# Nanobody design against a Clp protease N-terminal domain

The target is a Clp protease N-terminal domain-containing protein from *Deinococcus*.

Target sequence: MISEHLQLAIGRAAAHAREAGHEYVTQEHLLLALTHDPEALEALLALGADVEALREALETELGALEVVPGSEPDFTLGLHRVVQGAVLQLHASGKGTQEADGARVLVELLEEPDSPARAALEAQGSTGWTCSITSRMAWPRSKAAAANAMWLG

Starting nanobody, numbered sequentially along the chain: QVQLQESGGGLVQAGGSLRLSCAVSGSILVPLNMGWYRQAPGKQREFVASIDLLGSANYRDSVKGRFTISRDNAKNTVYLQMNSLKPEDTAVYYCNARVLLLGSDKPVARYWGQGTQVTVSS

The predicted pose of the binder on its target:
């Protein structure tokens, strides 16, 4: 299940892309929307992120995207993957009756190969927390992810 | 699979009101944009109203001020409150939703209900 806060964050990302004339709703649109989501914001702050610097970097990056007037933005496969991944993580850990929230999606975003979320934070100089998040995050992972032996569930 | 189920249609006198409902059901899903279209006999299907996840609504000009679209995100349900009904509002009303499916490998798709008849007598 998807929490109401996470639904609103997805809605913010989609509205942003539509209003800006962007062809796609991307992981970066979702990350920016998540900086205003209560659960994701709390997680970012607990990890030591400079959230305003993150918002500014994302706004600059997204503001440079090509404008394609009049199109209804499609969701990228990468966005779908991270949202679906947050739901599947709950089911794999036996918590399938709990709602996926913005904090779980943030975890999925940060664990993406060549993560745009990590790249956005690294570009602004928030170097220390990215290493901490990839090596010491304590949240449930799928059985396949546990085989890599670096995560505490 | 995704199902859209309309209800609330019927026969009403001019000046009357009806409230249409449409529930989106299926596996784990997020209805993105939801809305209503209508088709009168011998005419093309036309847009009536839509609403996004944030509650931002759009209306066909001929229904502004008389119709109100709303949604309940906890129930994945969209409503159309139709007031001051006129004979020209007579049509089959179709629910429409763009849906993000989280329990399958199928990404975003658009779904339609089977329609509900609204008849406004003069």
């Amino acid at each position: 299940m998807i929490s109401e806060h996470l639904q609103l964050a997805i809605g913010r990302a989609a509205a942003h892309a539509r209003e800006a004339g962007h062809e796609y709703v991307t992981q970066e649109h979702l990350l920016l929307a998540l900086t205003h989501d209560p659960e994701a914001l709390e997680a970012l702050l607990a990890l030591g992120a400079d959230v305003e610097a993150l918002r500014e970097a994302l706004e600059t990056e997204l503001g440079a995207l090509e404008v394609v007037p009049g199109s209804e933005p499609d969701f990228t496969l990468g966005l779908h993957r991270v949202v679906q991944g947050a739901v599947l993580q709950l089911h794999a850990s036996g918590k399938g009756t709990q709602e996926a929230d913005g904090a779980r999606v943030l975890v999925e975003l940060l664990e993406e190969p060549d993560s745009p979320a990590r790249a956005a934070l690294e570009a602004q100089g928030s170097t220390g927390w990215t290493c901490s998040i990839t090596s010491r995050m304590a949240w449930p992972r799928s059985k396949a992810a546990a085989a890599n032996a670096m995560w505490l569930g | 699979q995704v199902q859209l189920q309309e209800s609330g249609g019927g026969l009403v006198q001019a000046g009357g009101s009806l409230r249409l409902s449409c529930a989106v059901s299926g596996s784990i899903l997020v209805p993105l944009n939801m809305g209503w279209y209508r088709q009168a006999p011998g005419k093309q299907r036309e847009f009536v109203a839509s609403i996004d996840l944030l509650g931002s609504a759009n209306y066909r000009d001929s229904v502004k001020g008389r119709f109100t679209i709303s949604r309940d995100n906890a129930k994945n349900t969209v409503y159309l409150q139709m007031n001051s009904l006129k004979p020209e509002d007579t049509a089959v009303y179709y629910c429409n939703a763009r849906v993000l499916l989280l329990g399958s490998d199928k990404p975003v798709a658009r779904y339609w209900g089977q329609g509900t008849q609204v008849t406004v007598s003069s």

All structures and binding outcomes here are computer predictions, not measurements.

## CDR3 and the target helix around H80

The first step is L102Y, in the binder's CDR3, where the leucine nestles among target I2, V83 and Q84. This change presumably makes the binder far inferior to the starting design. The variant cannot be placed reliably on the target, so its contacts are unknown, but a rigid, hydroxyl-tipped ring may be too large for the space. The start remains the working design.

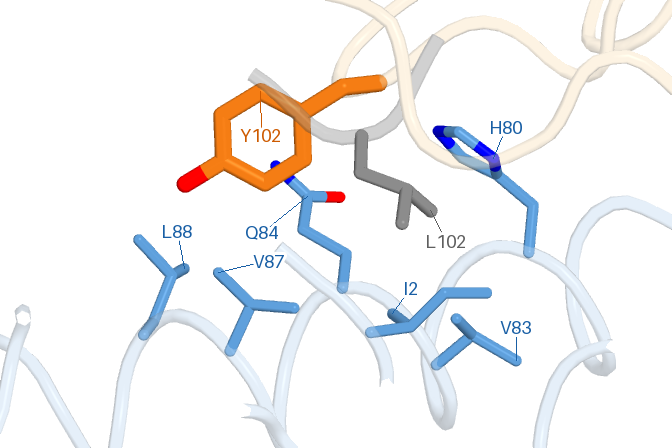
L102Y near target I2, V83 and Q84, with the old side chain gray, the new one orange and target residues blue. Only one of the repeated predictions is pictured each time, with dashes for its possible hydrogen bonds; some don't hold up in repeat predictions, and the text doesn't count them.

Next, L100A shortens a CDR3 leucine that rests against target H80. Should it be adopted, the target is expected to be held much more weakly, so L100 stays. No dependable binding arrangement emerges. Alanine's methyl group probably leaves a gap where leucine supported the loop against the target.

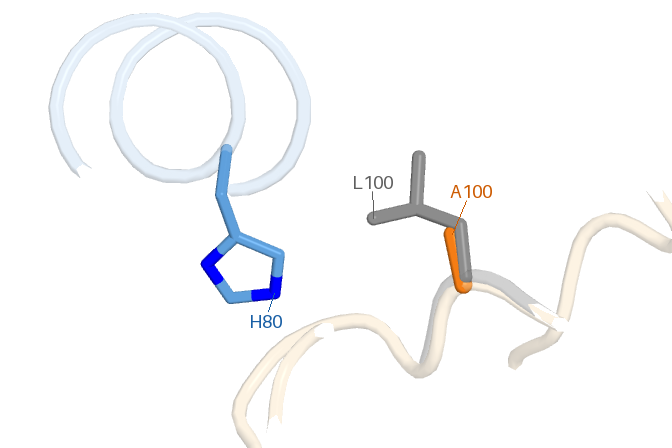
L100A beside target H80, laid onto the earlier design's pose.

P107K replaces a CDR3 proline that only grazes target L77 and H80. The prediction is that this greatly weakens binding, and proline is kept. The variant's placement is uncertain, and such light contact hardly explains the loss. Proline restricts backbone rotation, so it may matter mainly by shaping the loop.

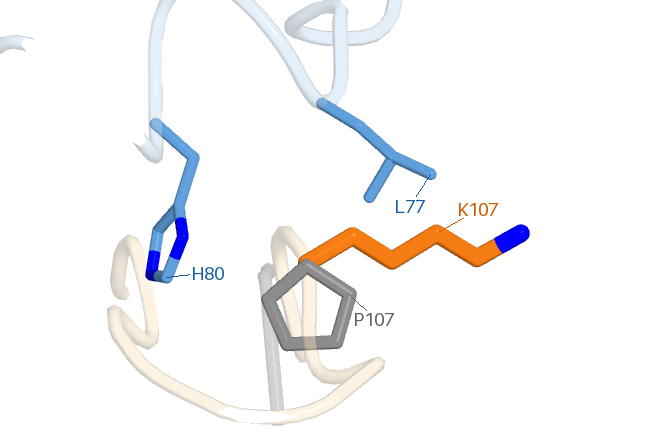
P107K near target L77 and H80, laid onto the earlier design's pose.

## CDR1 and CDR2 facing the target's N-terminal region and F75

In CDR1, V30W puts the largest side chain in place of a valine touching target I2. The resulting binder is presumably much poorer than the working design, which keeps V30. With no trustworthy complex to inspect, crowding by the indole ring is a reasonable guess.

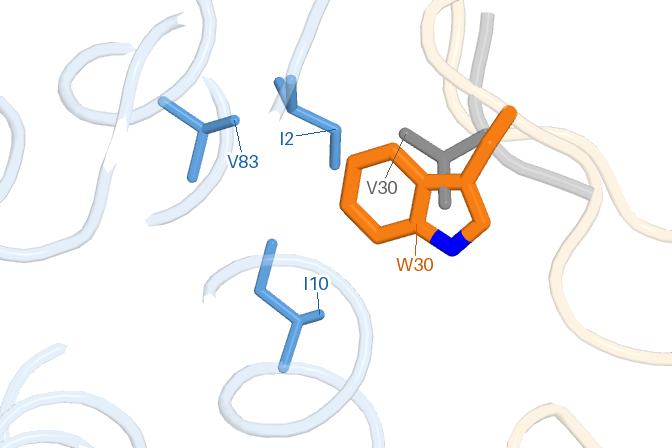
V30W with target I2, I10 and V83.

L54D alters a CDR2 leucine lying across L8, G11 and R12 of the target's first helix. With this change, the modelled grip becomes far weaker, and it is dropped. The variant finds no convincing position. Although target R12 might seem a good partner for aspartate, stripping water from a charged group beside L8 and G11 may cost more than any pairing returns.

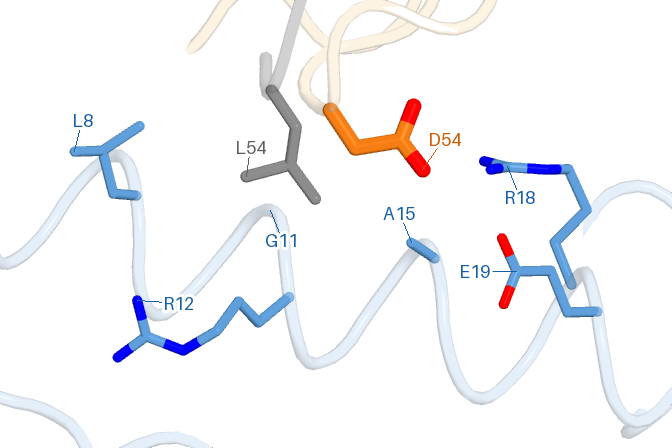
L54D near target L8, G11, R12 and R18.

L32F exchanges the CDR1 leucine that meets target F75 for another phenylalanine. This is computed to weaken binding sharply, so it is set aside. The model offers no reliable geometry. Aromatic rings can pair well, but this site may lack room for a second one.

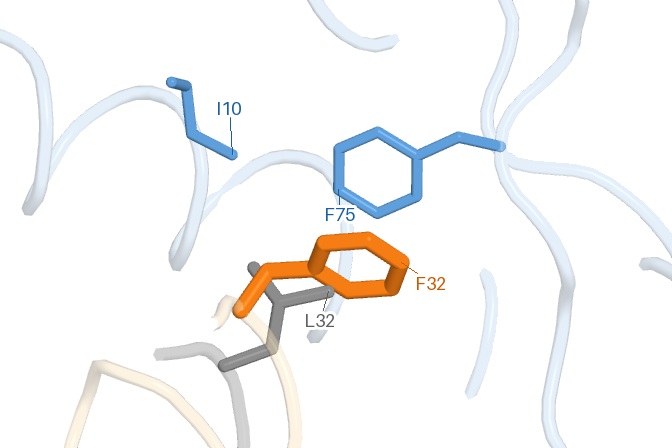
L32F with target I10 and F75.

L32S puts a small, polar side chain in place of the same leucine against target F75. It presumably leaves the binder well below the working design and is not taken up. Again the complex is uncertain. Serine probably covers too little of the ring and brings a hydroxyl into nonpolar surroundings.

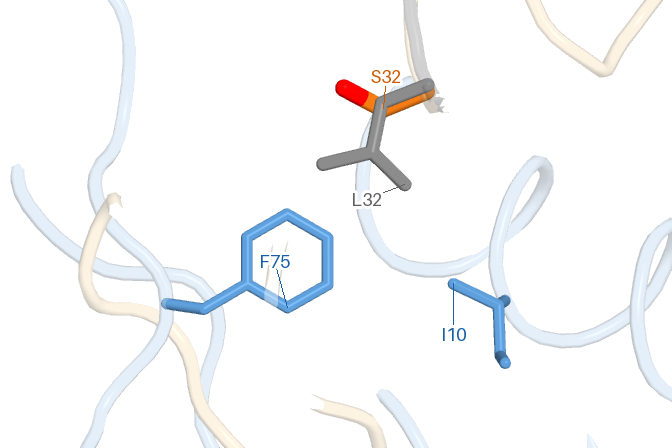
L32S near target I10 and F75, laid onto the earlier design's pose.

Back in CDR2, L54F enlarges the leucine over target L8, G11 and R12. Were it adopted, the predicted hold would be much looser, so L54 remains. No credible arrangement is found. Glycine lets a partner approach a helix closely, and a bulky ring may prevent that approach at target G11.

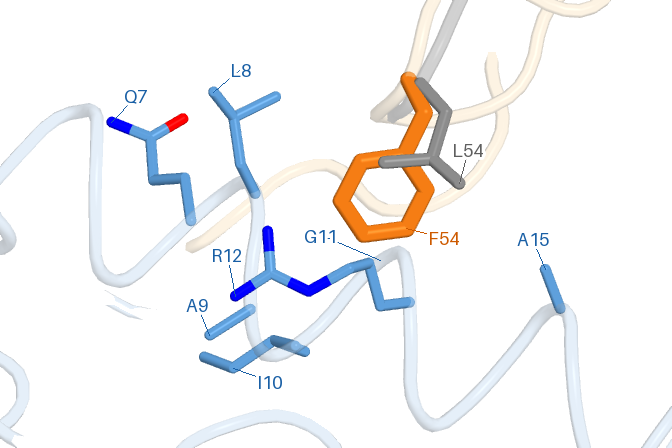
L54F against target L8, G11 and R12, laid onto the earlier design's pose.

L32H offers target F75 a polar ring in place of the binder's leucine. The calculation shows a large loss of binding, and the working design is unchanged. The variant's position is unresolved, but histidine plausibly combines an awkward flat shape with nitrogens that need hydrogen-bond partners.

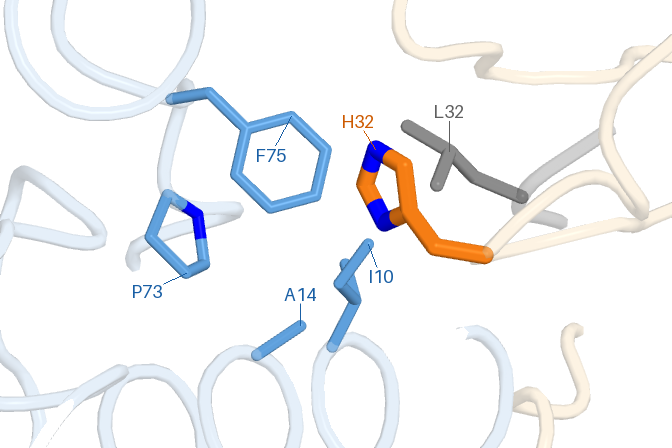
L32H among target I10, A14, P73 and F75.

L32I swaps the leucine against target F75 for its isomer. In predicted binding, this makes the binder far superior, and the variant becomes the working design. I32 still meets F75, so the contact alone does not explain the gain. Isoleucine keeps leucine's size and nonpolar character but branches nearer the backbone, which may improve the fit or steady CDR1.

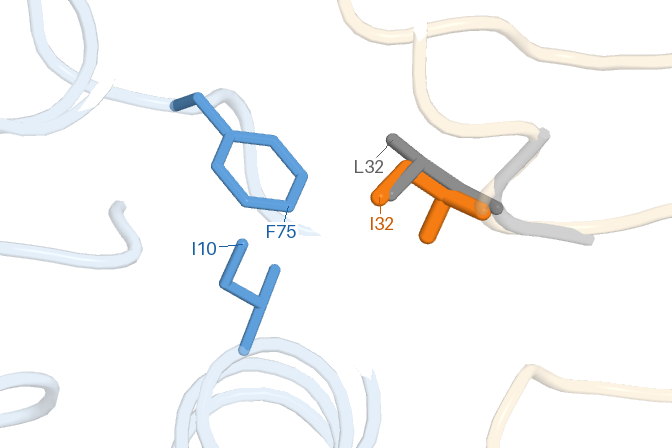
L32I with target I10 and F75.

## The target surface from L77 to V87

P107R changes the CDR3 proline, which in the new working design sits firmly against target L77 and H80. Should arginine go in, the target is expected to be held far less tightly, so P107 stays. As with lysine, no reliable complex results. Both substitutions trade a compact ring for a long, flexible, positive side chain, so lost rigidity and added charge are both possible causes.

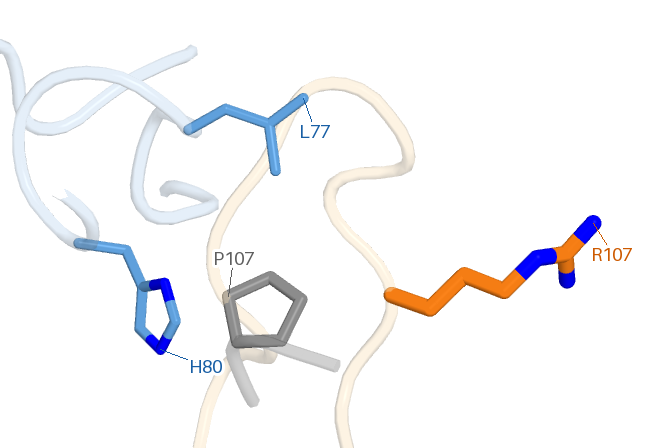
P107R near target L77 and H80, laid onto the earlier design's pose.

I28F replaces a CDR1 isoleucine that leans on target V87. This strengthens predicted binding, and F28 joins I32 in the working design. The phenylalanine keeps the contact with V87. This site probably has room for a ring, which can cover more nonpolar surface.

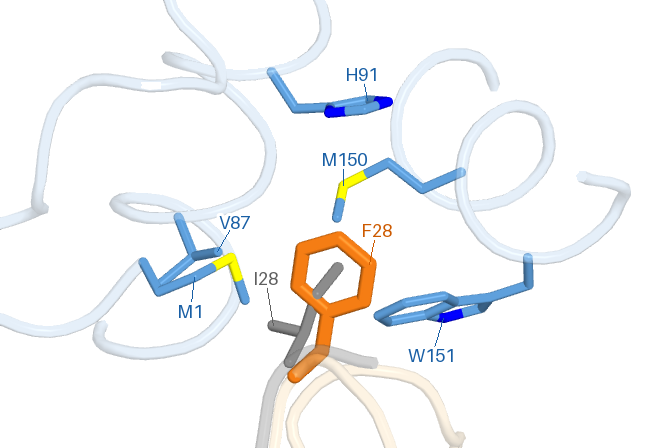
I28F with target M1, V87, H91 and W151.

## Around target I2, G11 and Q84

V30F places a ring where the binder's valine touches target I2. The binder presumably ends up inferior to the working design, and valine is retained. F30 reaches target Q7 and I10 as well as I2, but binder L53 loses its contact with Q7. CDR3 also shifts: backbone hydrogen bonds from binder L102 to target Q84 and from binder S104 to target H80 disappear, while binder G103 bonds to Q84 and binder L100 settles against H80. The ring seems to win its contacts by disturbing its neighbours, consistent with crowding by tryptophan earlier.

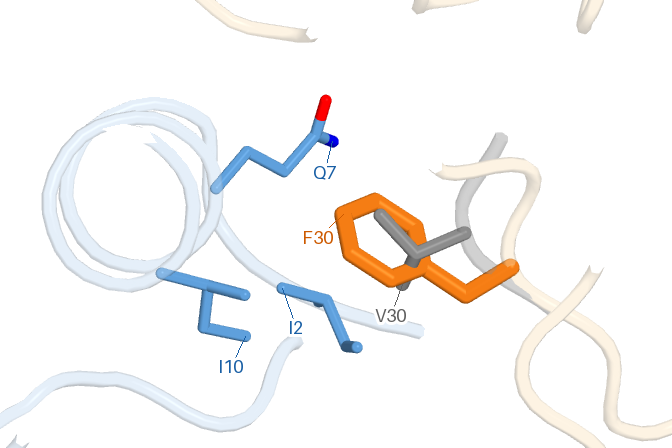
V30F with target I2, Q7 and I10.

L53P changes the CDR2 leucine spanning target Q7, I10 and G11. If it is adopted, the computed hold weakens, so L53 is kept. Proline retains only the G11 contact, while binder N73 now meets target Q7. That apparently fails to make up for leucine's reach to I10, and proline may also strain the loop.

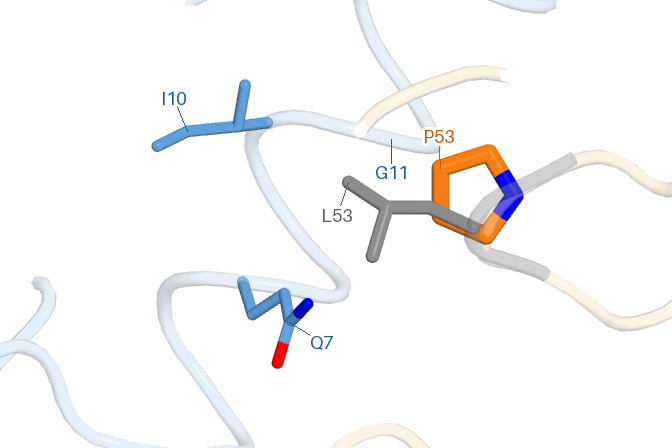
L53P with target Q7, I10 and G11.

G103N adds a side chain to a CDR3 glycine that just brushes target Q84. Predicted binding is left about as it is, and the working design keeps glycine. Asparagine makes the same faint contact, suggesting that its amide finds no useful partner.

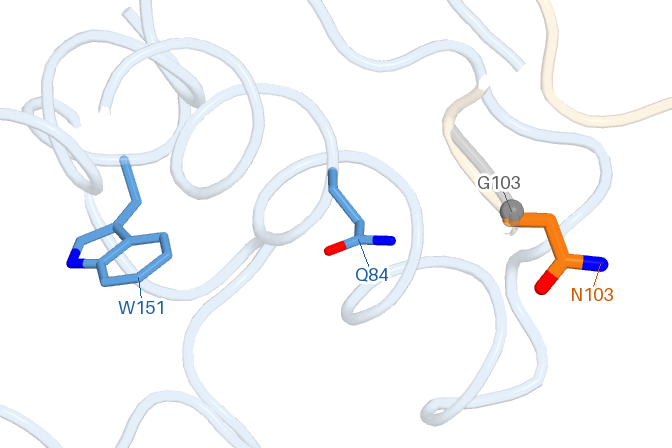
G103N near target Q84 and W151.

L54T shrinks the CDR2 leucine over target L8, G11 and R12. This presumably puts the binder on a par with the working design, which stays unchanged. Threonine touches only G11, so leucine's reach to L8 and R12 appears dispensable. Charge and bulk are thus likelier explanations for the aspartate and phenylalanine results, although those were tried before I32 and F28 were in place.

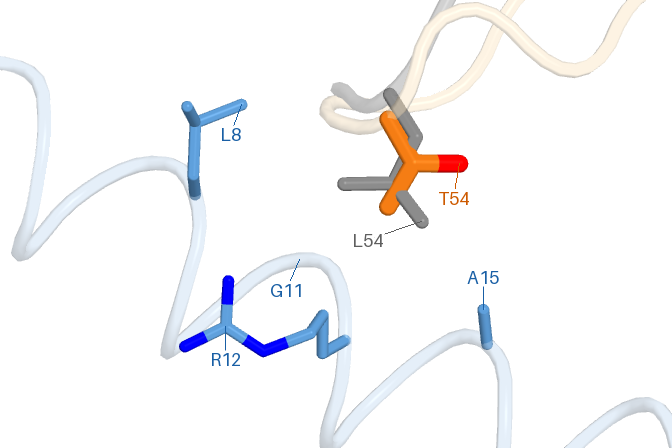
L54T with target L8, G11 and R12.

## The whole interface

The best design is I28F+L32I, which has a confidently modelled interface and is predicted to bind far better than the start.

Final sequence: QVQLQESGGGLVQAGGSLRLSCAVSGSFLVPINMGWYRQAPGKQREFVASIDLLGSANYRDSVKGRFTISRDNAKNTVYLQMNSLKPEDTAVYYCNARVLLLGSDKPVARYWGQGTQVTVSS

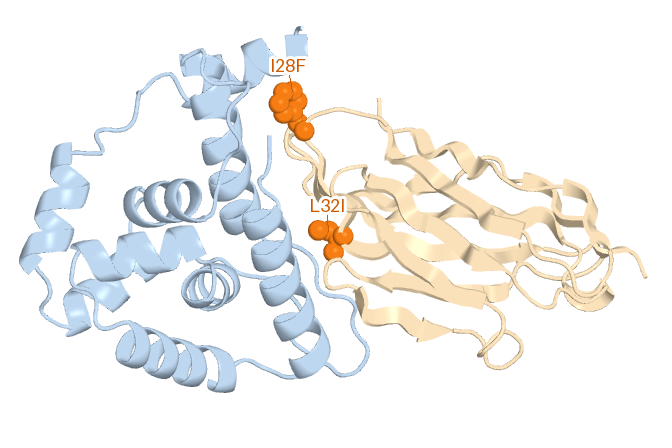
The final complex, with the target pale blue, the binder pale orange and the changed side chains F28 and I32 as orange spheres.

The predictions favor nonpolar side chains closely matched to the available space. In CDR1, that means isoleucine at 32 against target F75, phenylalanine at 28 against target V87, and a small valine at 30 against target I2. In CDR2, they favor leucine at 53 along the target's first helix and a modest, uncharged residue at 54 over target G11.

In CDR3, they favor keeping binder L100, now against target F75, binder L102 among target I2, V83 and Q84, and binder P107 against target L77 and H80. Binder position 103 accepts glycine or asparagine.

Polar contacts complete the modelled interface, though no step tests them directly. Binder D52 forms a salt bridge with target R18, binder R98 with target E72 and D74, and binder R110 with target E72. The CDR3 backbone hydrogen-bonds to target H80 and Q84.

The changes to avoid in the binder, by these predictions, are aromatic rings at 30, 32, 54 and 102, serine at 32, alanine at 100, proline at 53, aspartate at 54, and lysine or arginine at 107.